# Reshaping a nanobody against a CarD family regulator

The target is a CarD family transcriptional regulator from Eubacteriales.

Target sequence, possibly a single domain: MFEKKEIIYSETLGVCQVAELTRLGAKNGEQVLYYGLKSIADKKKVSYIPVDHHQVLLRPLITYEQAKELAENPPENMTDLQREEVEYVLARGQKA

Starting nanobody, numbered sequentially rather than by an antibody scheme: QVQLVESGGGLVQAGGSLRLSCAVSGRLSSNYSVGWFRQAPGKEREFVATIMWSDGVTLYADSVKGRFTISRDTAKNMVFLQMNSLKIEDTALYYCAVNLRGILTLDGGEELYDYWGQGTQVTVSS

All structures and binding effects described here are computed rather than measured, so however plausible, they remain predictions.

## CDR2 and the middle of CDR3

Q: Binder D55 hydrogen-bonds to target K27 and Y34, binder L104 rests on target Y34 and pairs backbones with Y48, and binder E111 forms a salt bridge with target K45. What does D55Y/L104M/E111D do?

A: The mutant is predicted to bind far more weakly, and it cannot be placed reliably on the target. A bulky ring, a more flexible side chain and a shortened acid may each disturb an anchor.

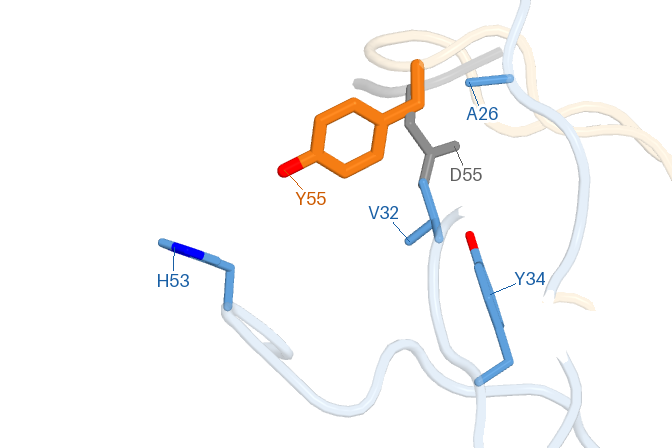
D55Y beside target A26, V32, Y34 and H53, with the old side chain gray, the new one orange and target residues blue. Dashes in these pictures mark polar contacts in a single prediction; a bond that most other predictions lack is treated as absent in the text.

Q: What about D55N/L104S/L112S, which revisits binder D55 and L104 and also changes L112, a leucine that grazes target T12 and S47?

A: It greatly underperforms in silico, with no dependable binding geometry. Serine at 104 may be too small and polar to cover target Y34, though the other replacements could contribute.

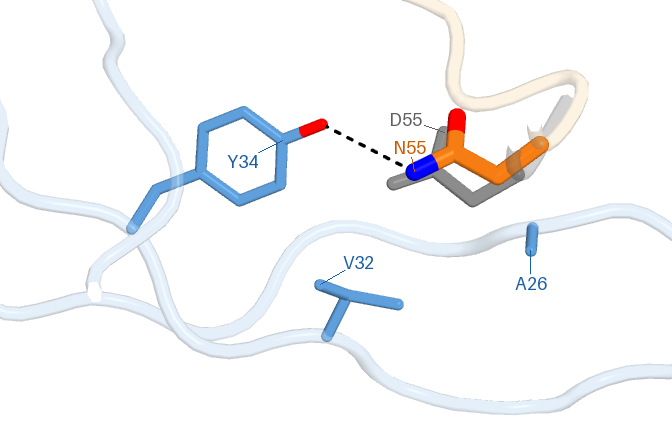
D55N near target A26, V32 and Y34.

Q: Binder N31 has a backbone hydrogen bond to target Q55, binder L104 lies on target Y34, and binder G108 brushes target K45. How does N31F/L104I/G108K fare?

A: The modelled interface deteriorates sharply. F31 rests against target Q55 without the hydrogen bond, I104 keeps leucine's contacts, and K108 finds no lasting partner. Binder M52 loses its packing against target Y34, which suggests a shifted fit around that ring.

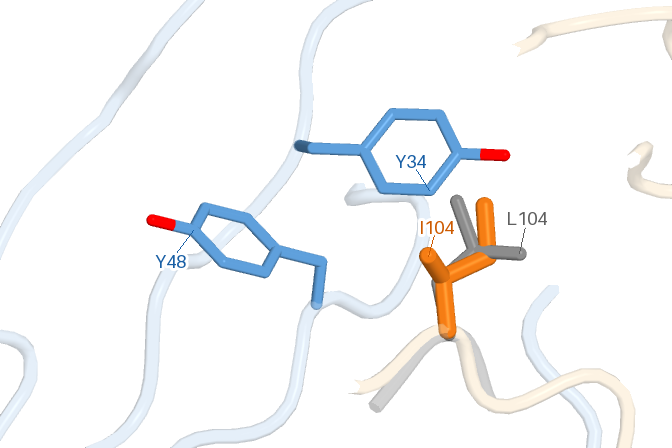
L104I with target Y34 and Y48.

Q: Binder D55 bonds to target K27 and Y34, binder I103 nestles among target T12, S47, I49 and V56, and binder G109 has no regular partner. What follows from D55H/I103E/G109S?

A: This mutant is predicted to bind more tightly and becomes the working design. H55 keeps aspartate's bonds and adds packing against target A26, V32 and Y34. E103 still lies against target T12, I49 and V56 and now hydrogen-bonds to T12, while S109 skims target K44 to V46. Histidine and glutamate probably suit these partly polar sites by combining packing with hydrogen bonding, though neither is tested alone.

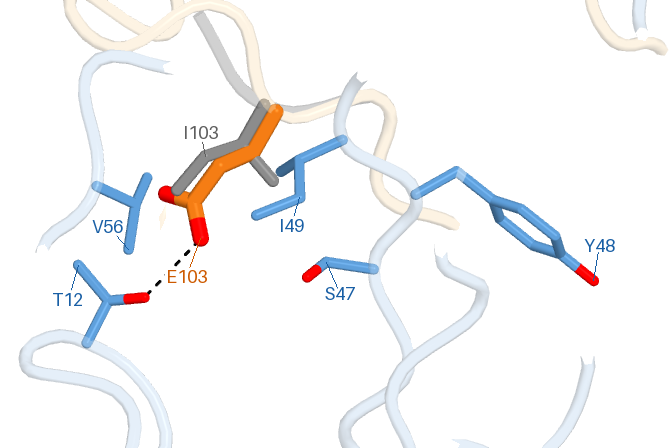
I103E among target T12, S47, Y48, I49 and V56.

Q: In the working design, N31 leans on target Q55, binder L104 engages target Y34 and Y48, and binder D107 just reaches target K44. What does N31Y/L104Y/D107E change?

A: The combination is predicted to be very harmful and yields no trustworthy complex. A tyrosine at 104 might crowd the target's own tyrosines, but there are no contacts to confirm this.

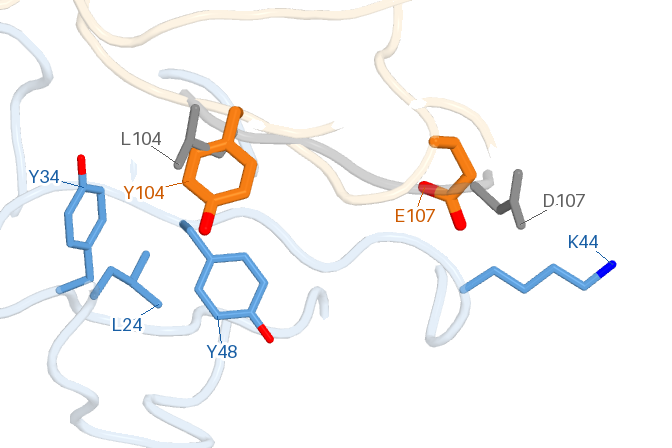
L104Y/D107E with target L24, Y34, K44 and Y48.

## The flanks of CDR3

Q: Binder R101 lies against target T12 and V56, and binder T105 against target S47, while the binder's S33 and E110 make no lasting contact. How does S33A/R101K/T105S/E110R compare?

A: It outperforms the working design in silico, and all four replacements are kept. K101 forms a salt bridge with target E11 and packs against Q55 and V56. S105 touches the target only lightly, A33 and R110 stay free, and binder L104 gains packing with target Y48. The charge pair may help, although arginine makes the same bridge in the starting design.

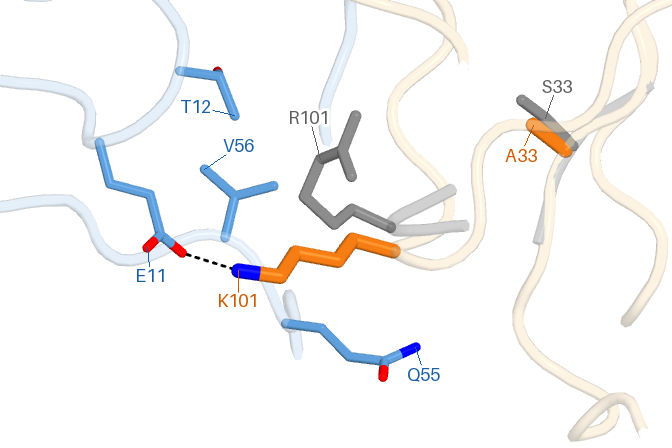
R101K/S33A with target E11, T12, Q55 and V56.

Q: Binder L112 packs against target T12 and K45, whereas binder S29 and T58 have no steady partners. What comes of S29D/T58S/L112G?

A: The modelled interface improves, and this mutant becomes the working design. None of the new residues holds on to the target, and binder N31 loses a backbone hydrogen bond to target Q55. The contacts do not explain the gain.

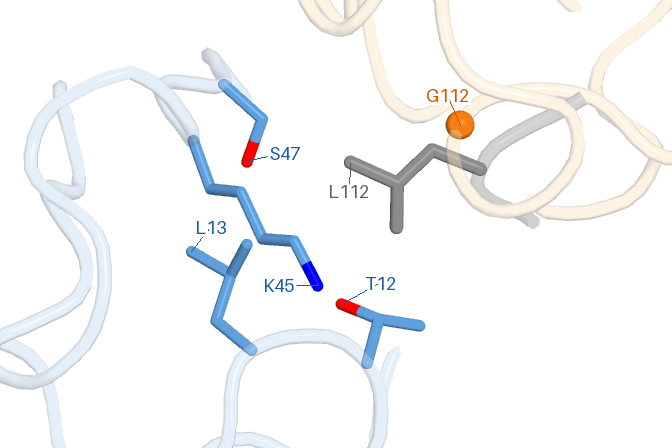
L112G near target T12, L13, K45 and S47.

## Around target K27, Y34 and Y48

Q: Binder M52 grazes target Y34, binder L104 packs against target Y34 and Y48, and binder S105 skims target V46 and S47. What is the effect of M52L/L104I/S105T?

A: Binding is predicted to be much weaker. L52 still only grazes target Y34, and T105 settles on target S47. I104 keeps the backbone bond but loses its packing with both tyrosines, and binder H55 loses its bonds to target K27 and Y34. Isoleucine branches closer to the backbone than leucine, which may unsettle the region where CDR2 and CDR3 share target Y34.

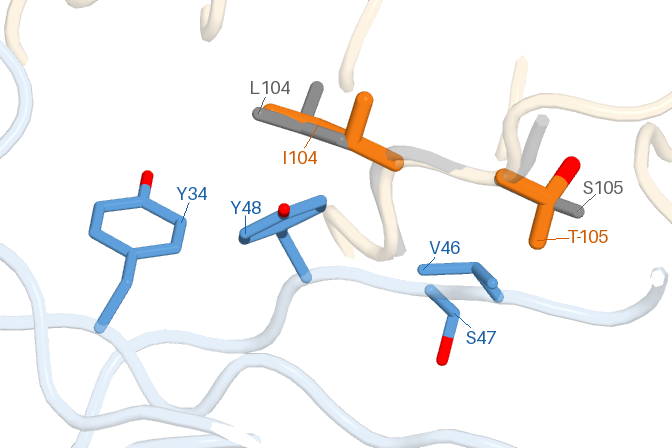
L104I/S105T with target Y34, V46, S47 and Y48.

Q: Binder N31 and G56 brush target Q55 and K27 respectively, binder V57 covers target L24, A26 and Y34, and binder E111 pairs with target K45. How does N31K/G56W/V57I/E111L do?

A: It underperforms in silico. K31, W56 and I57 add packing with target Q55, K27 and V32 respectively, but L111 cannot form the salt bridge, and binder H55 loses its hydrogen bonds. The extra bulk apparently fails to repay the lost polar contacts.

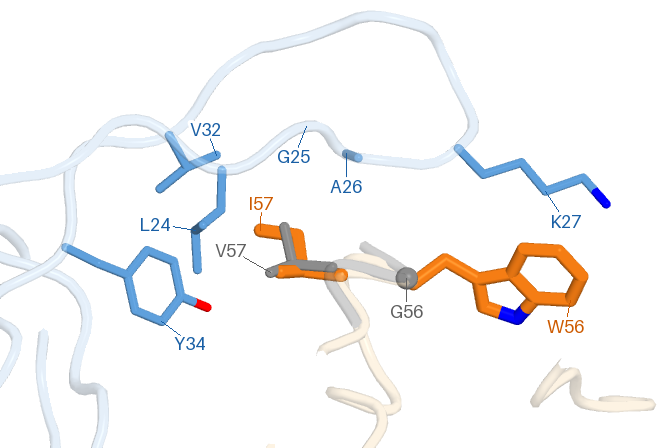
G56W/V57I with target L24 to K27, V32 and Y34.

Q: Binder L104 sits against target Y34 and Y48, binder S105 lightly meets target V46 and S47, and binder G112 is free. What happens with L104I/S105V/G112V?

A: The modelled interface deteriorates greatly. I104 and V105 retain their predecessors' contacts, and V112 just reaches target T12. Binder E111 loses its bridge to target K45, perhaps because the branched residues restrict the loop, but this is little visible change for so large a drop.

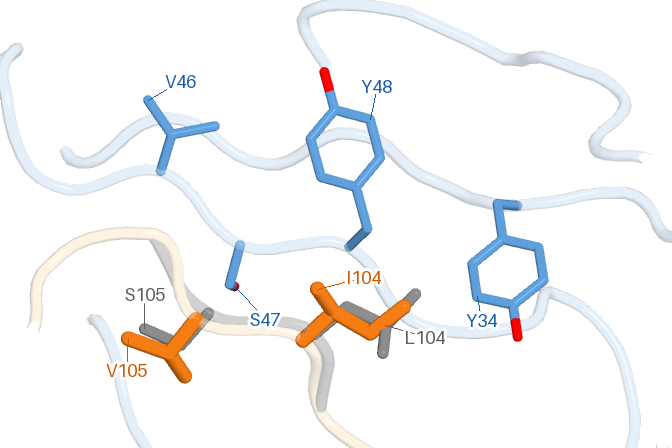
L104I/S105V with target Y34, V46, S47 and Y48.

Q: Binder E103 hydrogen-bonds to target T12 and S47, binder L104 and L106 pair backbones with target Y48 and V46 respectively, and binder D107 skims target K45 and V46. What does E103Q/L104I/L106M/D107Q bring?

A: The mutant is predicted to bind far more weakly. M106 preserves leucine's contacts and Q107 leans on target K44, but Q103 lacks the bond to target S47. Target Y34 loses both its packing with binder position 104 and its hydrogen bond with binder H55, so several losses may add up.

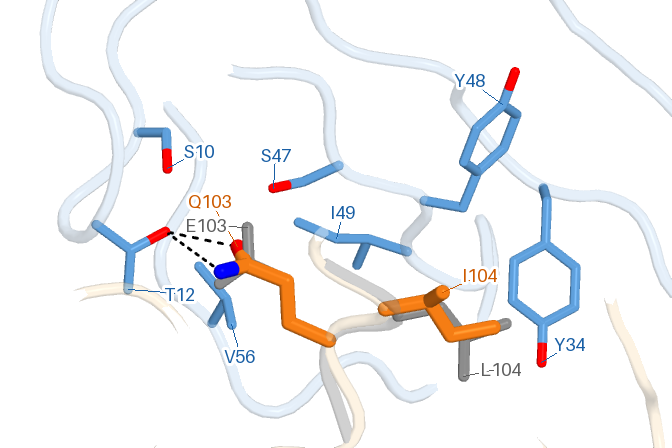
E103Q/L104I with target T12, Y34, S47, Y48, I49 and V56.

## Along the target strand from V46 to P50

Q: Binder L59 rests on target Y48, while binder G102, S105 and D107 make glancing contacts along target K45 to P50. How does L59S/G102R/S105N/D107E turn out?

A: It underperforms heavily in silico, and no reliable docked arrangement emerges. Arginine may not fit where glycine approaches the strand, and serine at 59 would offer target Y48 less cover.

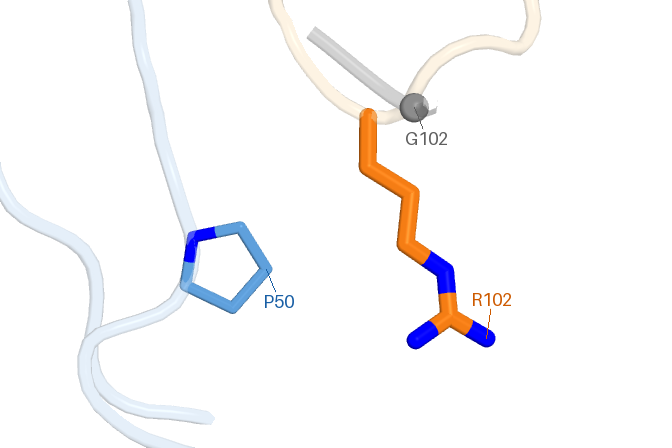
G102R beside target P50.

Q: Binder L59 and L104 both touch target Y48, binder E103 bonds to target T12 and S47, and binder E111 bridges to target K45. What about L59Y/E103L/L104V/E111Y?

A: These replacements are together predicted to be very harmful, leaving the binder's position uncertain. A plausible cause is that leucine cannot supply glutamate's side-chain hydrogen bonds, nor tyrosine its negative charge.

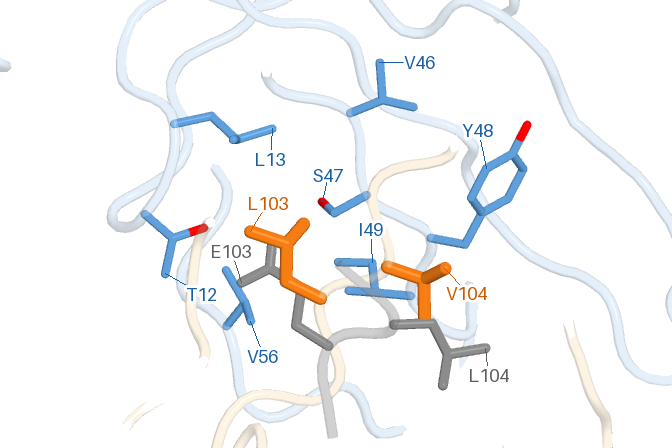
E103L/L104V laid onto the working design's pose, with target T12, L13, V46 to I49 and V56.

Q: Binder G56 brushes target K27, binder L106 packs against target V46 and Y48, and binder D107 grazes target K45 and V46. Where does G56Y/S105D/L106N/D107S lead, with binder S105 also lightly touching that strand?

A: Predicted binding is much weaker. Y56 and D105 make only faint contacts, and S107 rests on target K45. N106 keeps the backbone bond to target V46 but loses the packing, suggesting that this site prefers a nonpolar side chain. CDR2 also loosens from target A26 and K27.

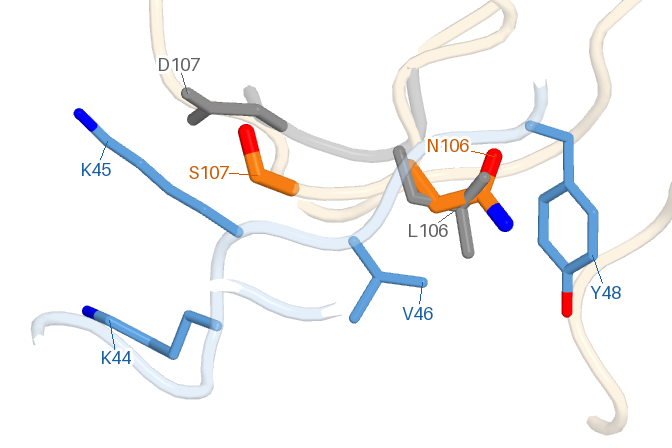
L106N/D107S with target K44, K45, V46 and Y48.

## The CDR2 turn and the site beside target T12

Q: Binder H55 bonds to target K27 and Y34, binder K101 bridges to target E11, binder E103 bonds to target T12 and S47, and binder L100 has no regular contact. What does H55N/L100S/K101R/E103T do?

A: The modelled interface deteriorates. R101 keeps the bridge and bonds to the backbone of target Q55, which S100 grazes. N55 loses target V32 and Y34, and T103 only packs against target S47 and I49. The smaller residues at 55 and 103 probably lack reach.

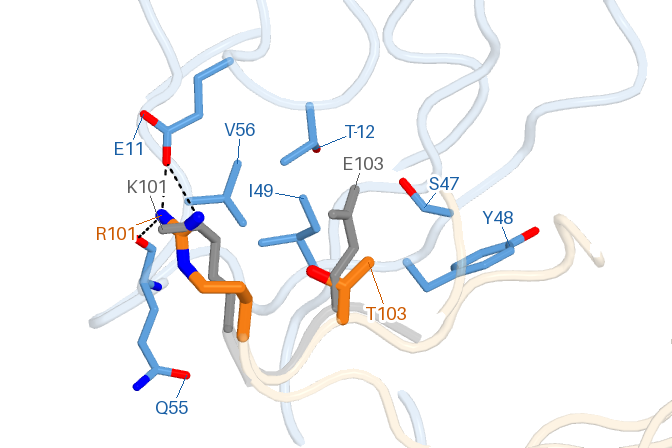
K101R/E103T with target E11, T12, S47, I49, Q55 and V56.

Q: Besides their hydrogen bonds, binder H55 covers target A26 and V32, and binder E103 lies against target I49 and V56. With binder G56 close to target K27, how does H55M/G56Q/E103W fare?

A: It is predicted to bind far more weakly and has no convincing placement. Methionine would forfeit histidine's bond to target Y34, and tryptophan may be too large for the glutamate's site.

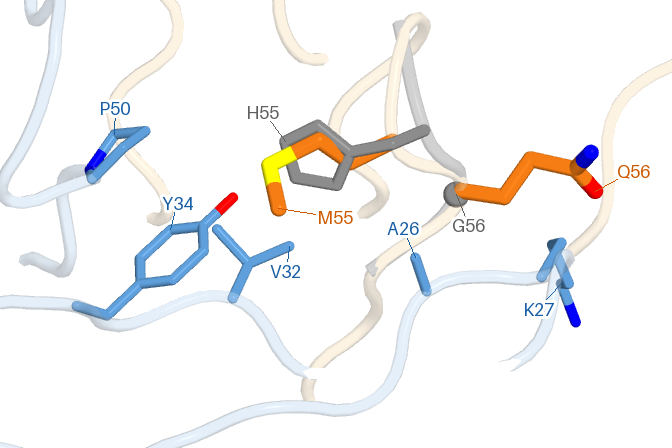
H55M/G56Q laid onto the working design's pose, with target A26, K27, V32, Y34 and P50.

Q: Binder G56 skims target K27, binder E103 spans target T12 and S47, and binder L106 covers target V46 and Y48. What results from G56N/E103D/L106Q?

A: The set is predicted to be harmful. D103 bonds to target S47 but loses T12, presumably because it is a carbon shorter, and Q106 gives up target Y48. N56 grazes target G25 and A26, while binder H55 loses its backbone bond to target K27. That loss recurs in every G56 mutant that can be placed, so glycine may let this turn take the shape it needs.

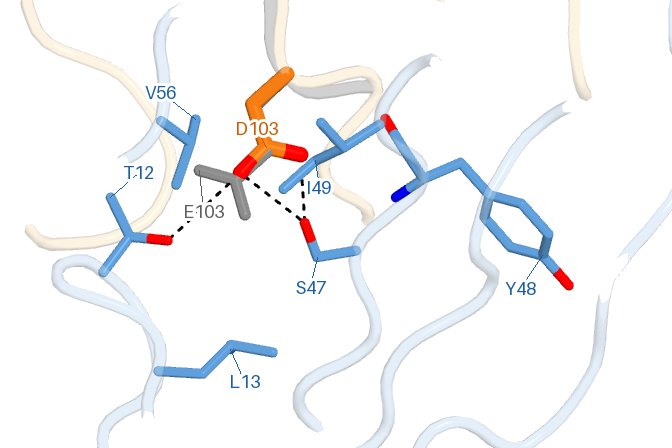
E103D among target T12, L13, S47, Y48, I49 and V56.

## The whole interface

The best design combines D55H/I103E/G109S, S33A/R101K/T105S/E110R and S29D/T58S/L112G, and is predicted to bind far more tightly than the start, with a confidently modelled interface.

Final sequence: QVQLVESGGGLVQAGGSLRLSCAVSGRLDSNYAVGWFRQAPGKEREFVATIMWSHGVSLYADSVKGRFTISRDTAKNMVFLQMNSLKIEDTALYYCAVNLKGELSLDGSREGYDYWGQGTQVTVSS

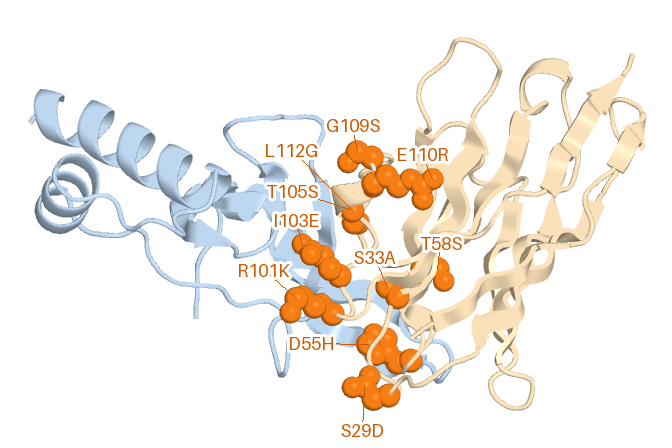
The final complex, with the target pale blue, the binder pale orange and side chains that differ from the start as orange spheres.

The predictions favor a CDR3 that pairs backbones with target V46 and Y48, with binder leucines at 104 and 106 covering target Y34, V46 and Y48. At binder 103 they favor glutamate, long enough to hydrogen-bond to target T12 and S47 while packing against I49 and V56. In CDR2 they favor histidine at 55 for both packing and hydrogen bonding, glycine at 56, and nonpolar V57 and L59. Complementary charges complete the interface: binder K101 with target E11, binder E111 with target K45, and the binder's framework E44 with target K44.

Because replacements always come in groups, the cautions are inferences. Every mutant that replaces binder L104 greatly underperforms in silico, even with isoleucine. The predictions also disfavor mutants that give position 56 a side chain, shorten or neutralize E103, make 106 polar, or remove the charge at 111.